The target is ectoine dioxygenase from Alphaproteobacteria: MKLSEIQIDDFNSDGYLFLPKLFSDAEIDVLRAELPRIFSLHREEIERDEISEEIRGAFAMHQYSTTFAALLRHPRLLEPAHQILGSDVYCHQFKIITKQPFGKLDFPWHQDFASWHAHDGMPEPKAMNYAVFLDDVNEFNGPIAFIPGSHREGELASEAETLPGITPLYTMNAETIATLVEKNGIVSPKGPAGSAVFFHSCMAHTSAPNISPWPRNIVYLTCNRTDNFIRTPTRPYYYAGHDFEPIFPLPDNCLSTGDHVQRPAT

The starting binder is a nanobody of 118 residues: QVQLVETGGGLVQPGGSLKLSCAASGSLFIFYRMGWYRQAPGKQRELVATMHNKSPLISEDSVKGRFTISRDNAKNTVYLQMNSLKPEDTAVYYCNAKAVESLSEHYWGQGTQVTVSS

Co-folded model of the target and the binder:
């Protein structure tokens, strides 16, 4: 799938692009059906709260799920990445973030590039994220919030913060956020399962805890340009990818149900 | 739904200035990203500038330093100040509004002609 010129203009202006129902209900059902198996695995890539043992998510699912390996290479994600970034890409990070009903998981305001630059030596903010909704996302179950246009400010001041039981994060202070919101406003894309949001590596974003009885599973894919590969790959591969080979799209029907995922297009 | 009406186009000499206005009616103006596109004869429509609330962005490199976008939320109006005009700025200029969170729908004005010639 190729983005229109207007959609590319929207991404460049706003720093994000919301695509409702990018994936069908049937395609989402295939992905959701894998979640119980993935979360039951005894692997270090499966994240749990240290005290409650509540599932927080999973990293690098493409290494242990053929279904998620197909999503990583989906043309509806990769073709837009080539249009926006203008080059071949590799997988920098691939994860599911699970916000359990009434759970306490939150993510303070941050820009992802701050961490990738400081920890992994990513040279330039020539990466982007995809967030694919595996559940309906509403105002109560922990939607992602963005400050439109904040990606054009570049990397802003932040502090390294080690949060209990989660990846270290470079968090932005309230004064910086207040200034950005005063200029640009704040938005929070919401919609049915199968919707996606693409966003720039320097977007200021956050998500609050899930205060609802409904789960919120979102799959994040981070693509980085192959010529922008990380220079200091010291973190585990599932936080910062060590395979810099370009990834290429599968057929558009690679998430089909009822048959098999690899049958030839006719 | 929002309706957009452009004014301020016309014929101007090279080096001259024009100020385009776009009056918006209908829904809550402050929840829209406002912008200007232009389409020259035989060319595709291109984004010139956008504005969230107080944050302007000039998107077209050839007009940086010459064009300024602004908005007056009390009047539901967005402006494009065009200075140091060149013949290559000749185009139909379209006002654009996009609701930032919802359906990603774009609304367009009818356009106003800007002609830069001696």
């Amino acid at each position: 799938m190729k983005l229109s010129e207007i959609q590319i203009d929207d991404f460049n202006s706003d720093g994000y692009l919301f695509l409702p129902k990018l994936f069908s209900d049937a395609e989402i059902d295939v992905l959701r059906a894998e979640l119980p198996r993935i979360f039951s695995l005894h692997r270090e890539e499966i994240e749990r709260d240290e005290i409650s043992e509540e599932i927080r998510g999973a990293f690098a699912m493409h290494q242990y799920s053929t279904t998620f390996a197909a999503l990583l290479r989906h043309p509806r994600l990769l073709e837009p990445a080539h249009q926006i970034l203008g080059s071949d890409v590799y997988c920098h990070q691939f994860k599911i973030i699970t916000k359990q009903p009434f759970g306490k998981l939150d993510f303070p305001w941050h820009q992802d590039f701050a961490s990738w630059h400081a920890h992994d030596g990513m040279p330039e903010p020539k990466a982007m994220n995809y967030a694919v909704f595996l559940d309906d996302v509403n105002e109560f179950n922990g939607p992602i919030a963005f400050i439109p246009g904040s990606h054009r400010e570049g990397e802003l001041a932040s502090e390294a913060e080690t949060l209990p039981g989660i990846t270290p994060l470079y968090t932005m202070n309230a004064e910086t956020i207040a200034t950005l919101v005063e200029k640009n406003g704040i938005v929070s894309p919401k919609g049915p399962a199968g919707s996606a949001v693409f966003f720039h590596s320097c977007m200021a974003h956050t998500s609050a805890p899930n205060i609802s009885p409904w789960p919120r599973n979102i799959v994040y894919l981070t693509c980085n340009r192959t010529d922008n590969f990380i220079r200091t790959p010291t973190r585990p591969y599932y936080y910062a990818g060590h395979d810099f080979e370009p990834i290429f799209p599968l057929p558009d029907n690679c998430l089909s149900t009822g048959d098999h995922v690899q049958r030839p297009a006719t | 739904q929002v309706q957009l009406v452009e004014t301020g186009g016309g014929l101007v000499q090279p080096g001259g200035s024009l100020k385009l206005s776009c009056a918006a009616s209908g829904s809550l103006f402050i929840f829209y990203r406002m912008g200007w596109y232009r389409q020259a004869p035989g060319k595709q429509r291109e984004l010139v500038a956008t504005m969230h609330n107080k944050s302007p962005l000039i998107s077209e490199d050839s007009v940086k330093g010459r064009f300024t976008i602004s908005r007056d939320n009390a009047k539901n109006t967005v402006y494009l100040q065009m200075n140091s005009l060149k013949p290559e700025d000749t185009a139909v200029y379209y006002c654009n509004a996009k609701a930032v969170e919802s359906l990603s729908e774009h609304y367009w004005g009818q356009g106003t002609q800007v002609t830069v010639s001696s």

Residues are numbered sequentially along each chain, not by an antibody convention. All structures and binding effects here are computed, and none is measured.

The site on the target includes an acidic helical face (I6, D9, D10, S13, D14), further helical residues (R152, E182 to N184), strand residues Y16 and F18, and loops carrying P20, P148 and G185 to P189. At the start, the binder's R33 in CDR1 and K98 and H106 in CDR3 engage the acidic face. Its CDR2 spans from target D14 to N184, and its V100 and E101 lie against target V187. Each variant is made from, and compared with, the best design so far, called the reference.

After N53E in CDR2, the binder is predicted to show a loss in affinity relative to the reference. Binder N53 donates a hydrogen bond to the backbone of target E182. Glutamate cannot do so and brings negative charge near an acidic residue, which may be why the variant has no reliably modelled pose.

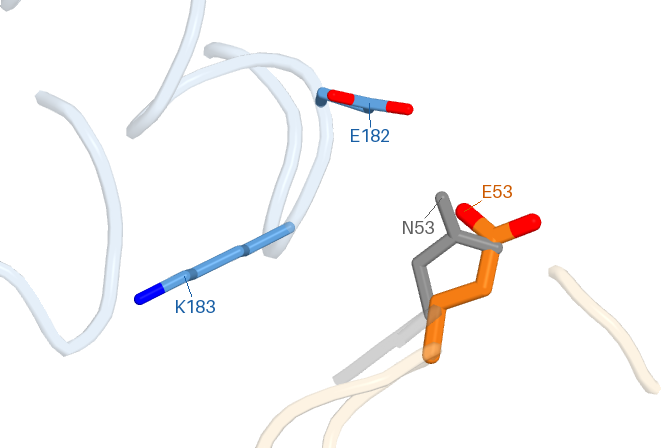
N53E near target E182 and K183, with the old side chain gray, the new one orange and target residues blue. Each close-up shows one of several predicted models, with close polar atoms joined by dashes; the description keeps to bonds found in a majority of the models.

With R33T in CDR1 and S59G in CDR2, predicted affinity falls far below the reference, and the pose is uncertain. Binder R33 forms salt bridges with target D10 and D14, which a short, neutral threonine cannot replace. S59 has no steady contact to lose, so the arginine is the likelier cause, though the pair is not separated.

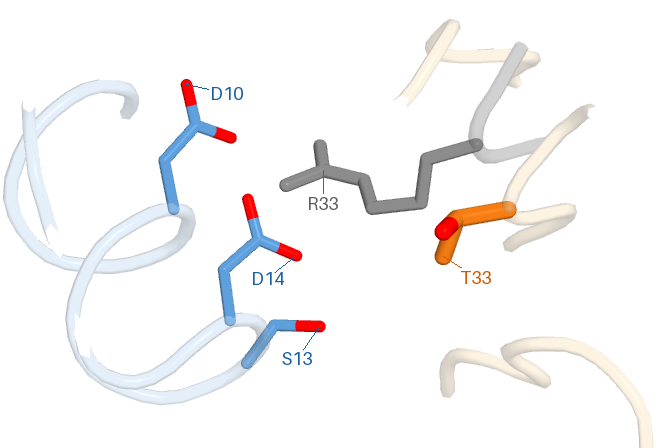
R33T with target D10, S13 and D14.

The S59D variant keeps roughly the same predicted affinity. The aspartate gains a salt bridge to target R152, while binder L57 loses its contact with target S13. These may offset each other, and exposed salt bridges often add little. The reference stays unchanged.

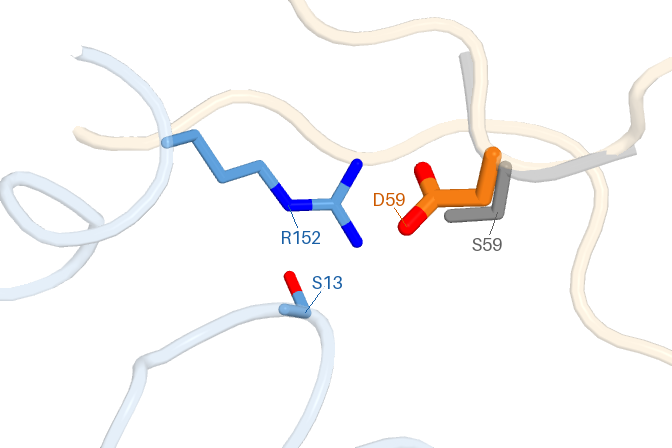
S59D with target S13 and R152.

Once R33W, N53R and S55T are made, the modelled interaction is severely undermined. The original binder residues supply salt bridges to target D10 and D14 and hydrogen bonds to the E182 backbone and N184, respectively. The variant cannot be placed with confidence, and the loss cannot be assigned to any one substitution.

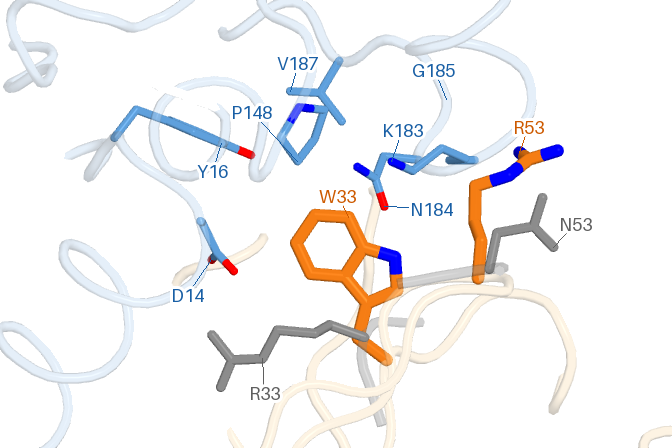
R33W and N53R with target D14, Y16, P148, K183 to G185 and V187.

After N53I and K54N in CDR2, the binder is expected to gain affinity, and this variant becomes the reference. Binder I53 trades a hydrogen bond for packing against target N184. N54 gives up the salt bridge to target E182 but hydrogen-bonds to its backbone, keeps the backbone bond to K183 and rests against that residue. Binder S102 also picks up target P189 and K190. This comparison alone cannot say which substitution helps.

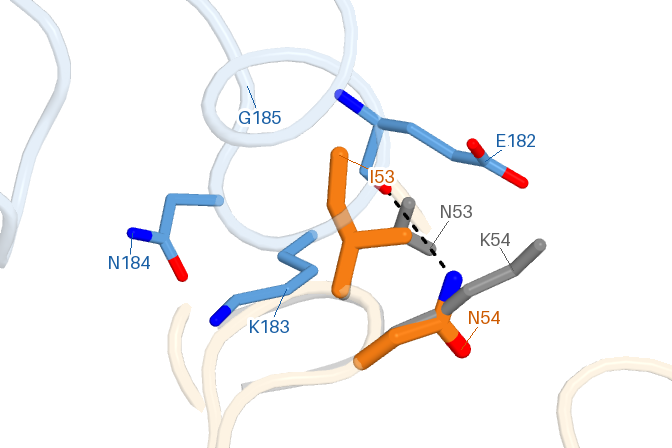
N53I and K54N with target E182 to G185.

For S55K, computed affinity drops sharply, and no dependable pose emerges. Binder S55 nestles against target K183, pairs with its backbone and hydrogen-bonds to N184. A long lysine probably fits poorly here, and its charge may be unwelcome near target R152 and K183.

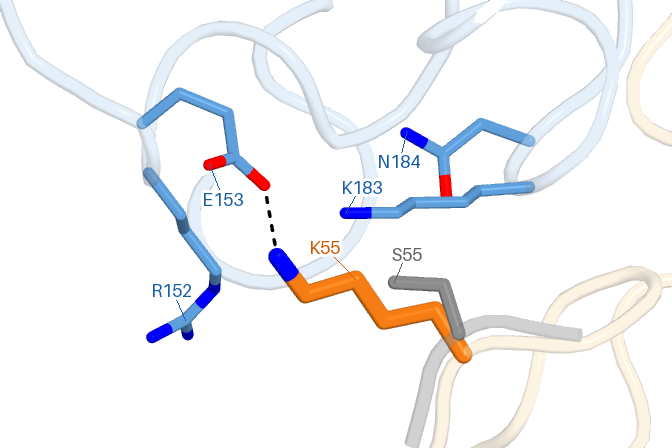
S55K with target R152, E153, K183 and N184.

The N54K variant gains predicted affinity and is the new reference. The restored lysine recovers the salt bridge to target E182, lies along E182 and K183, and retains the backbone bond. Binder I53 adds its own backbone bond to K183, while S102 leaves target P189. The binder now differs from the start only by N53I, so that substitution is favorable by itself, and the earlier gain apparently came despite K54N.

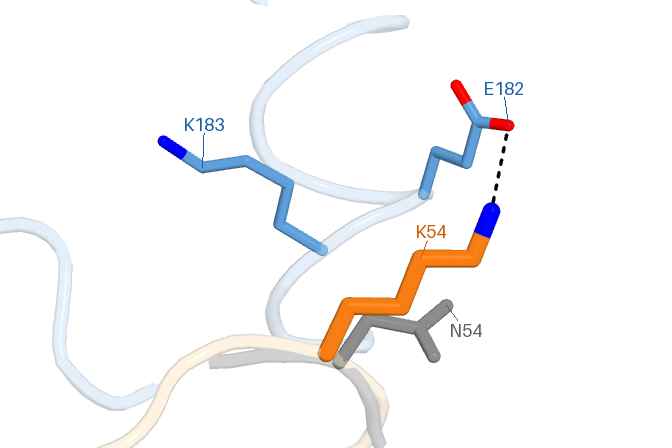
N54K with target E182 and K183.

Once H52Q is made in CDR2, the predicted interaction is weakened. Glutamine preserves the hydrogen bond to target D14 but loses the histidine's packing against target P148 and N184. This suggests that the position needs the surface of a ring as well as a polar group.

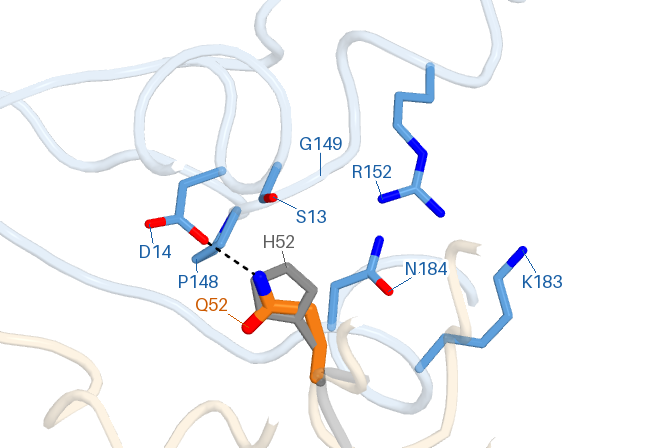
H52Q with target S13, D14, P148, G149, R152, K183 and N184.

After T50K in CDR2 with K98Q and V100T in CDR3, the binder is predicted to suffer a large loss in affinity. Binder T50 only grazes target S13, whereas K50 hydrogen-bonds to it and forms salt bridges with D10 and D14. However, Q98 lacks the lysine's salt bridge to D14, T100 nearly loses target V187, and binder R33 lets go of D10. The new lysine may simply compete for acids that were already paired, though no substitution is tested alone.

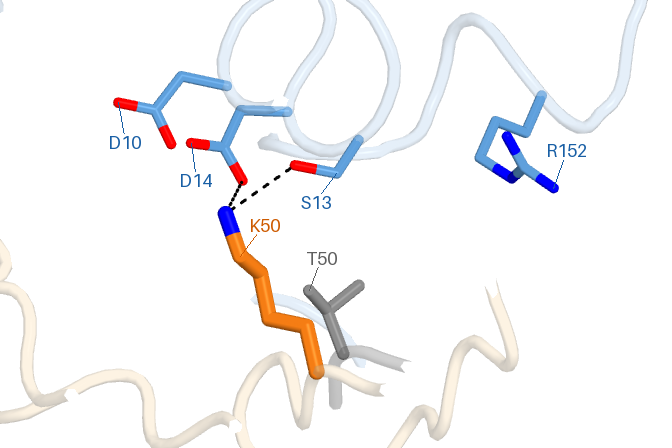
T50K with target D10, S13, D14 and R152.

With R33Y and S55D, predicted affinity is greatly decreased, and the binding mode is unresolved. Tyrosine lacks the charge that pairs binder R33 with target D10 and D14. Aspartate replaces a serine that here hydrogen-bonds to target R152 and N184. Either change could be responsible.

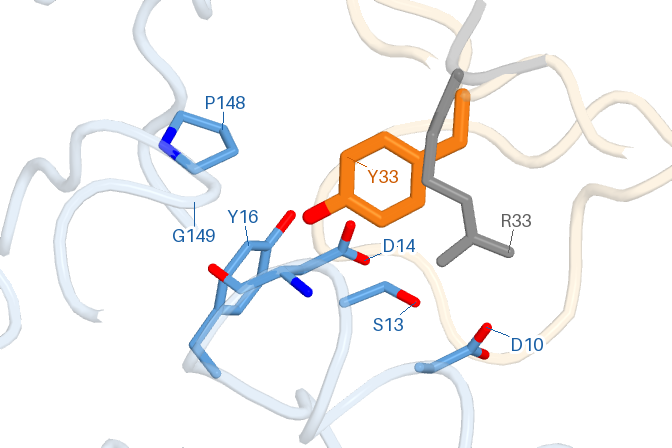
R33Y, laid onto the earlier design's pose, with target D10, S13, D14, Y16, P148 and G149.

The variant with L57A and S59H in CDR2 and S104F in CDR3 loses predicted affinity. Binder A57 still touches target R152, H59 gains a hydrogen bond to S13, and F104 turns a glancing contact into packing against F18 and P20. These contacts do not explain the loss, and they show that a fuller interface need not be a better one.

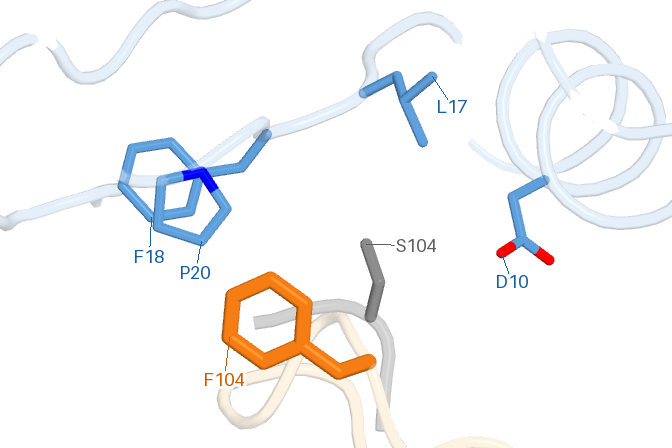
S104F with target D10, L17, F18 and P20.

Once H52Y is made, the modelled interaction is strengthened, and tyrosine is carried forward. Like histidine, it hydrogen-bonds to target D14 and covers P148 and N184, but it also leans on D14 and bonds to the backbone of S13. Binder K98 gains a salt bridge to target D10, while V100 loses V187. Taken with H52Q, this suggests a preference for an aromatic ring with a polar edge.

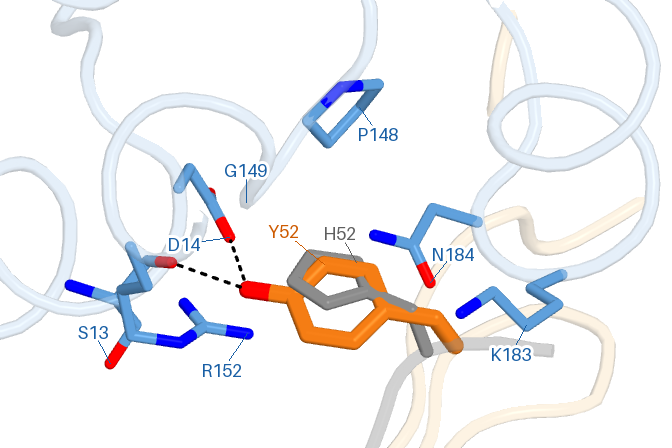
H52Y with target S13, D14, P148, G149, R152, K183 and N184.

After S59T and L103Y, the binder is expected to show a steep loss in affinity. Position 59 only brushes target S13 either way. Binder L103, in CDR3, sits in a hydrophobic patch formed by target Y16, F18, V187 and P189, whereas tyrosine contacts P20 instead. Binder K98 also loses its salt bridge to D10. Leaving the patch is the likelier cause, though L103Y is not isolated.

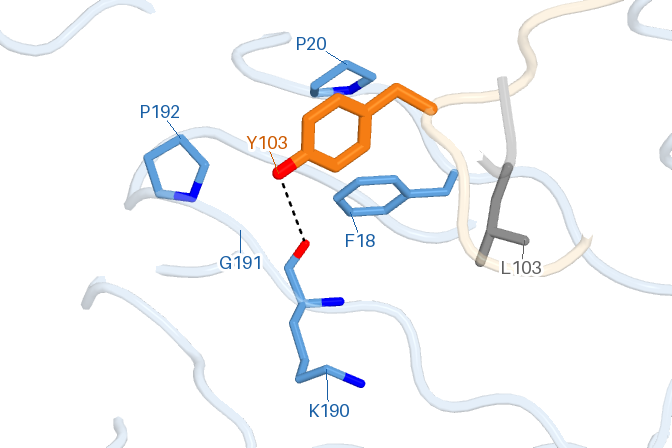
L103Y, with the old binder laid onto the new pose, near target F18, P20 and K190 to P192.

With R33L, Y52V and S55G, computed affinity is far below the reference, and no trustworthy pose is found. Together they remove the side chains that pair with target D10 and D14, cover P148 and hydrogen-bond to N184. Their individual costs are unknown.

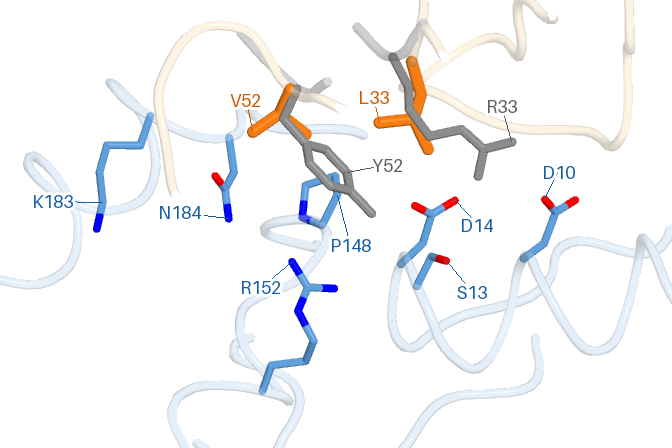
R33L and Y52V, laid onto the earlier design's pose, with target D10, S13, D14, P148, R152, K183 and N184.

The variant with K54Y, S55L and H106N loses much of its predicted affinity and has no well-defined pose. Tyrosine cannot form the salt bridge to target E182, and leucine cannot make the serine's hydrogen bond to N184. Asparagine removes a CDR3 ring that rests on target I6 and bonds to D10. Any of these may contribute.

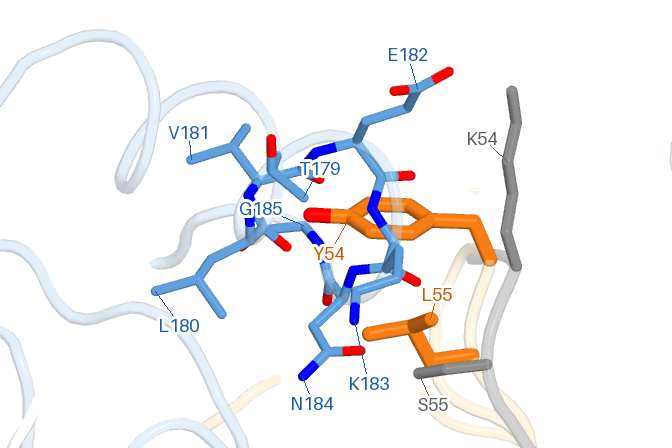
K54Y and S55L, laid onto the earlier design's pose, with target T179 to G185.

Once L28G and F29D in CDR1 and E101D in CDR3 are made, the predicted interaction is strengthened, and all three enter the reference. None of these positions steadily touches the target just before or after the change. Elsewhere, binder Y32 gains contact with target D14 and framework Y37 hydrogen-bonds to D9, while L103 loses target Y16. The effect seems indirect, perhaps through loop shape, and no single substitution can be credited.

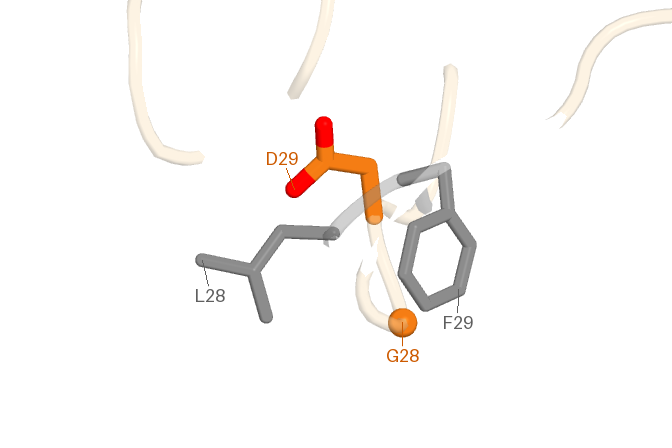
L28G and F29D, with no target residue close enough to be drawn.

After I53F, the binder is predicted to show about the same affinity as the reference, which is retained. Phenylalanine keeps the backbone bond to target K183 and the packing against N184, and extends to G185. The position seems to accept either hydrophobic side chain, with no clear reward for extra size.

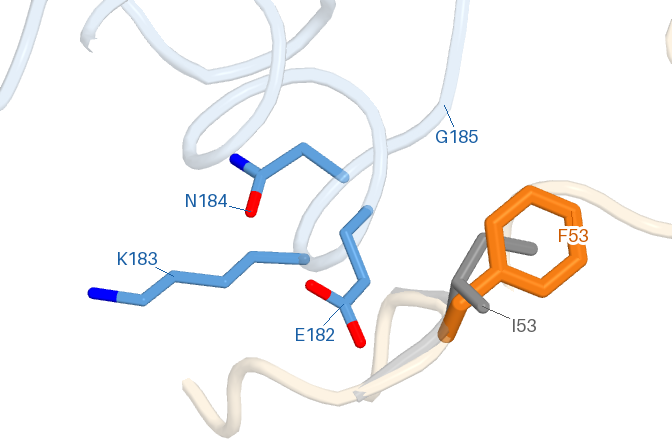
I53F with target E182 to G185.

The best design overall carries L28G, F29D, H52Y, N53I and E101D. Its interface is modelled with confidence, and its predicted affinity is far above that of the start.

Its sequence is: QVQLVETGGGLVQPGGSLKLSCAASGSGDIFYRMGWYRQAPGKQRELVATMYIKSPLISEDSVKGRFTISRDNAKNTVYLQMNSLKPEDTAVYYCNAKAVDSLSEHYWGQGTQVTVSS

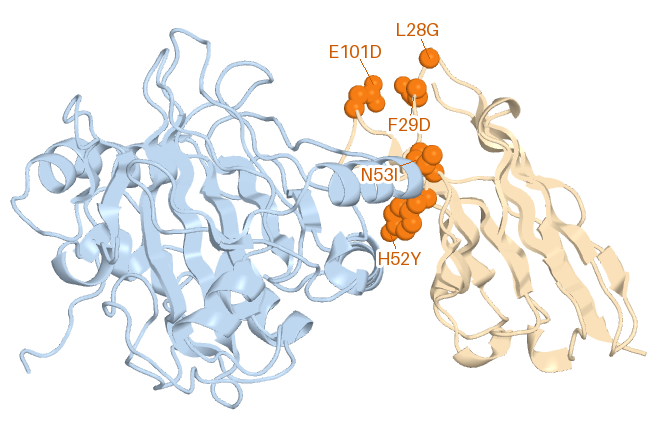
The final complex, with the target pale blue, the binder pale orange and side chains that differ from the start as orange spheres.

Against this target, the predictions favor positive charge facing D10 and D14, supplied by binder R33 and K98. Every variant that replaces either fares much worse, although each also carries other substitutions. Binder Y32, Y37, H106 and W108 add aromatic and polar contacts along the same helix.

The clearest evidence concerns CDR2. The predictions favor tyrosine at 52 between target D14 and P148, isoleucine or phenylalanine at 53 against N184, lysine at 54 for E182, and a small serine at 55, with the backbone of positions 53 to 55 bonded to target K183. In CDR3, they appear to favor leucine at 103 against target F18, V187 and P189.

They disfavor glutamine at binder position 52, glutamate at 53, lysine at 55 and, less certainly, tyrosine at 103. Extra contacts from binder positions 50, 59 and 104 bring no predicted gain in the variants tried, so they are a poor reason to give up an established salt bridge or a well-seated hydrophobic side chain.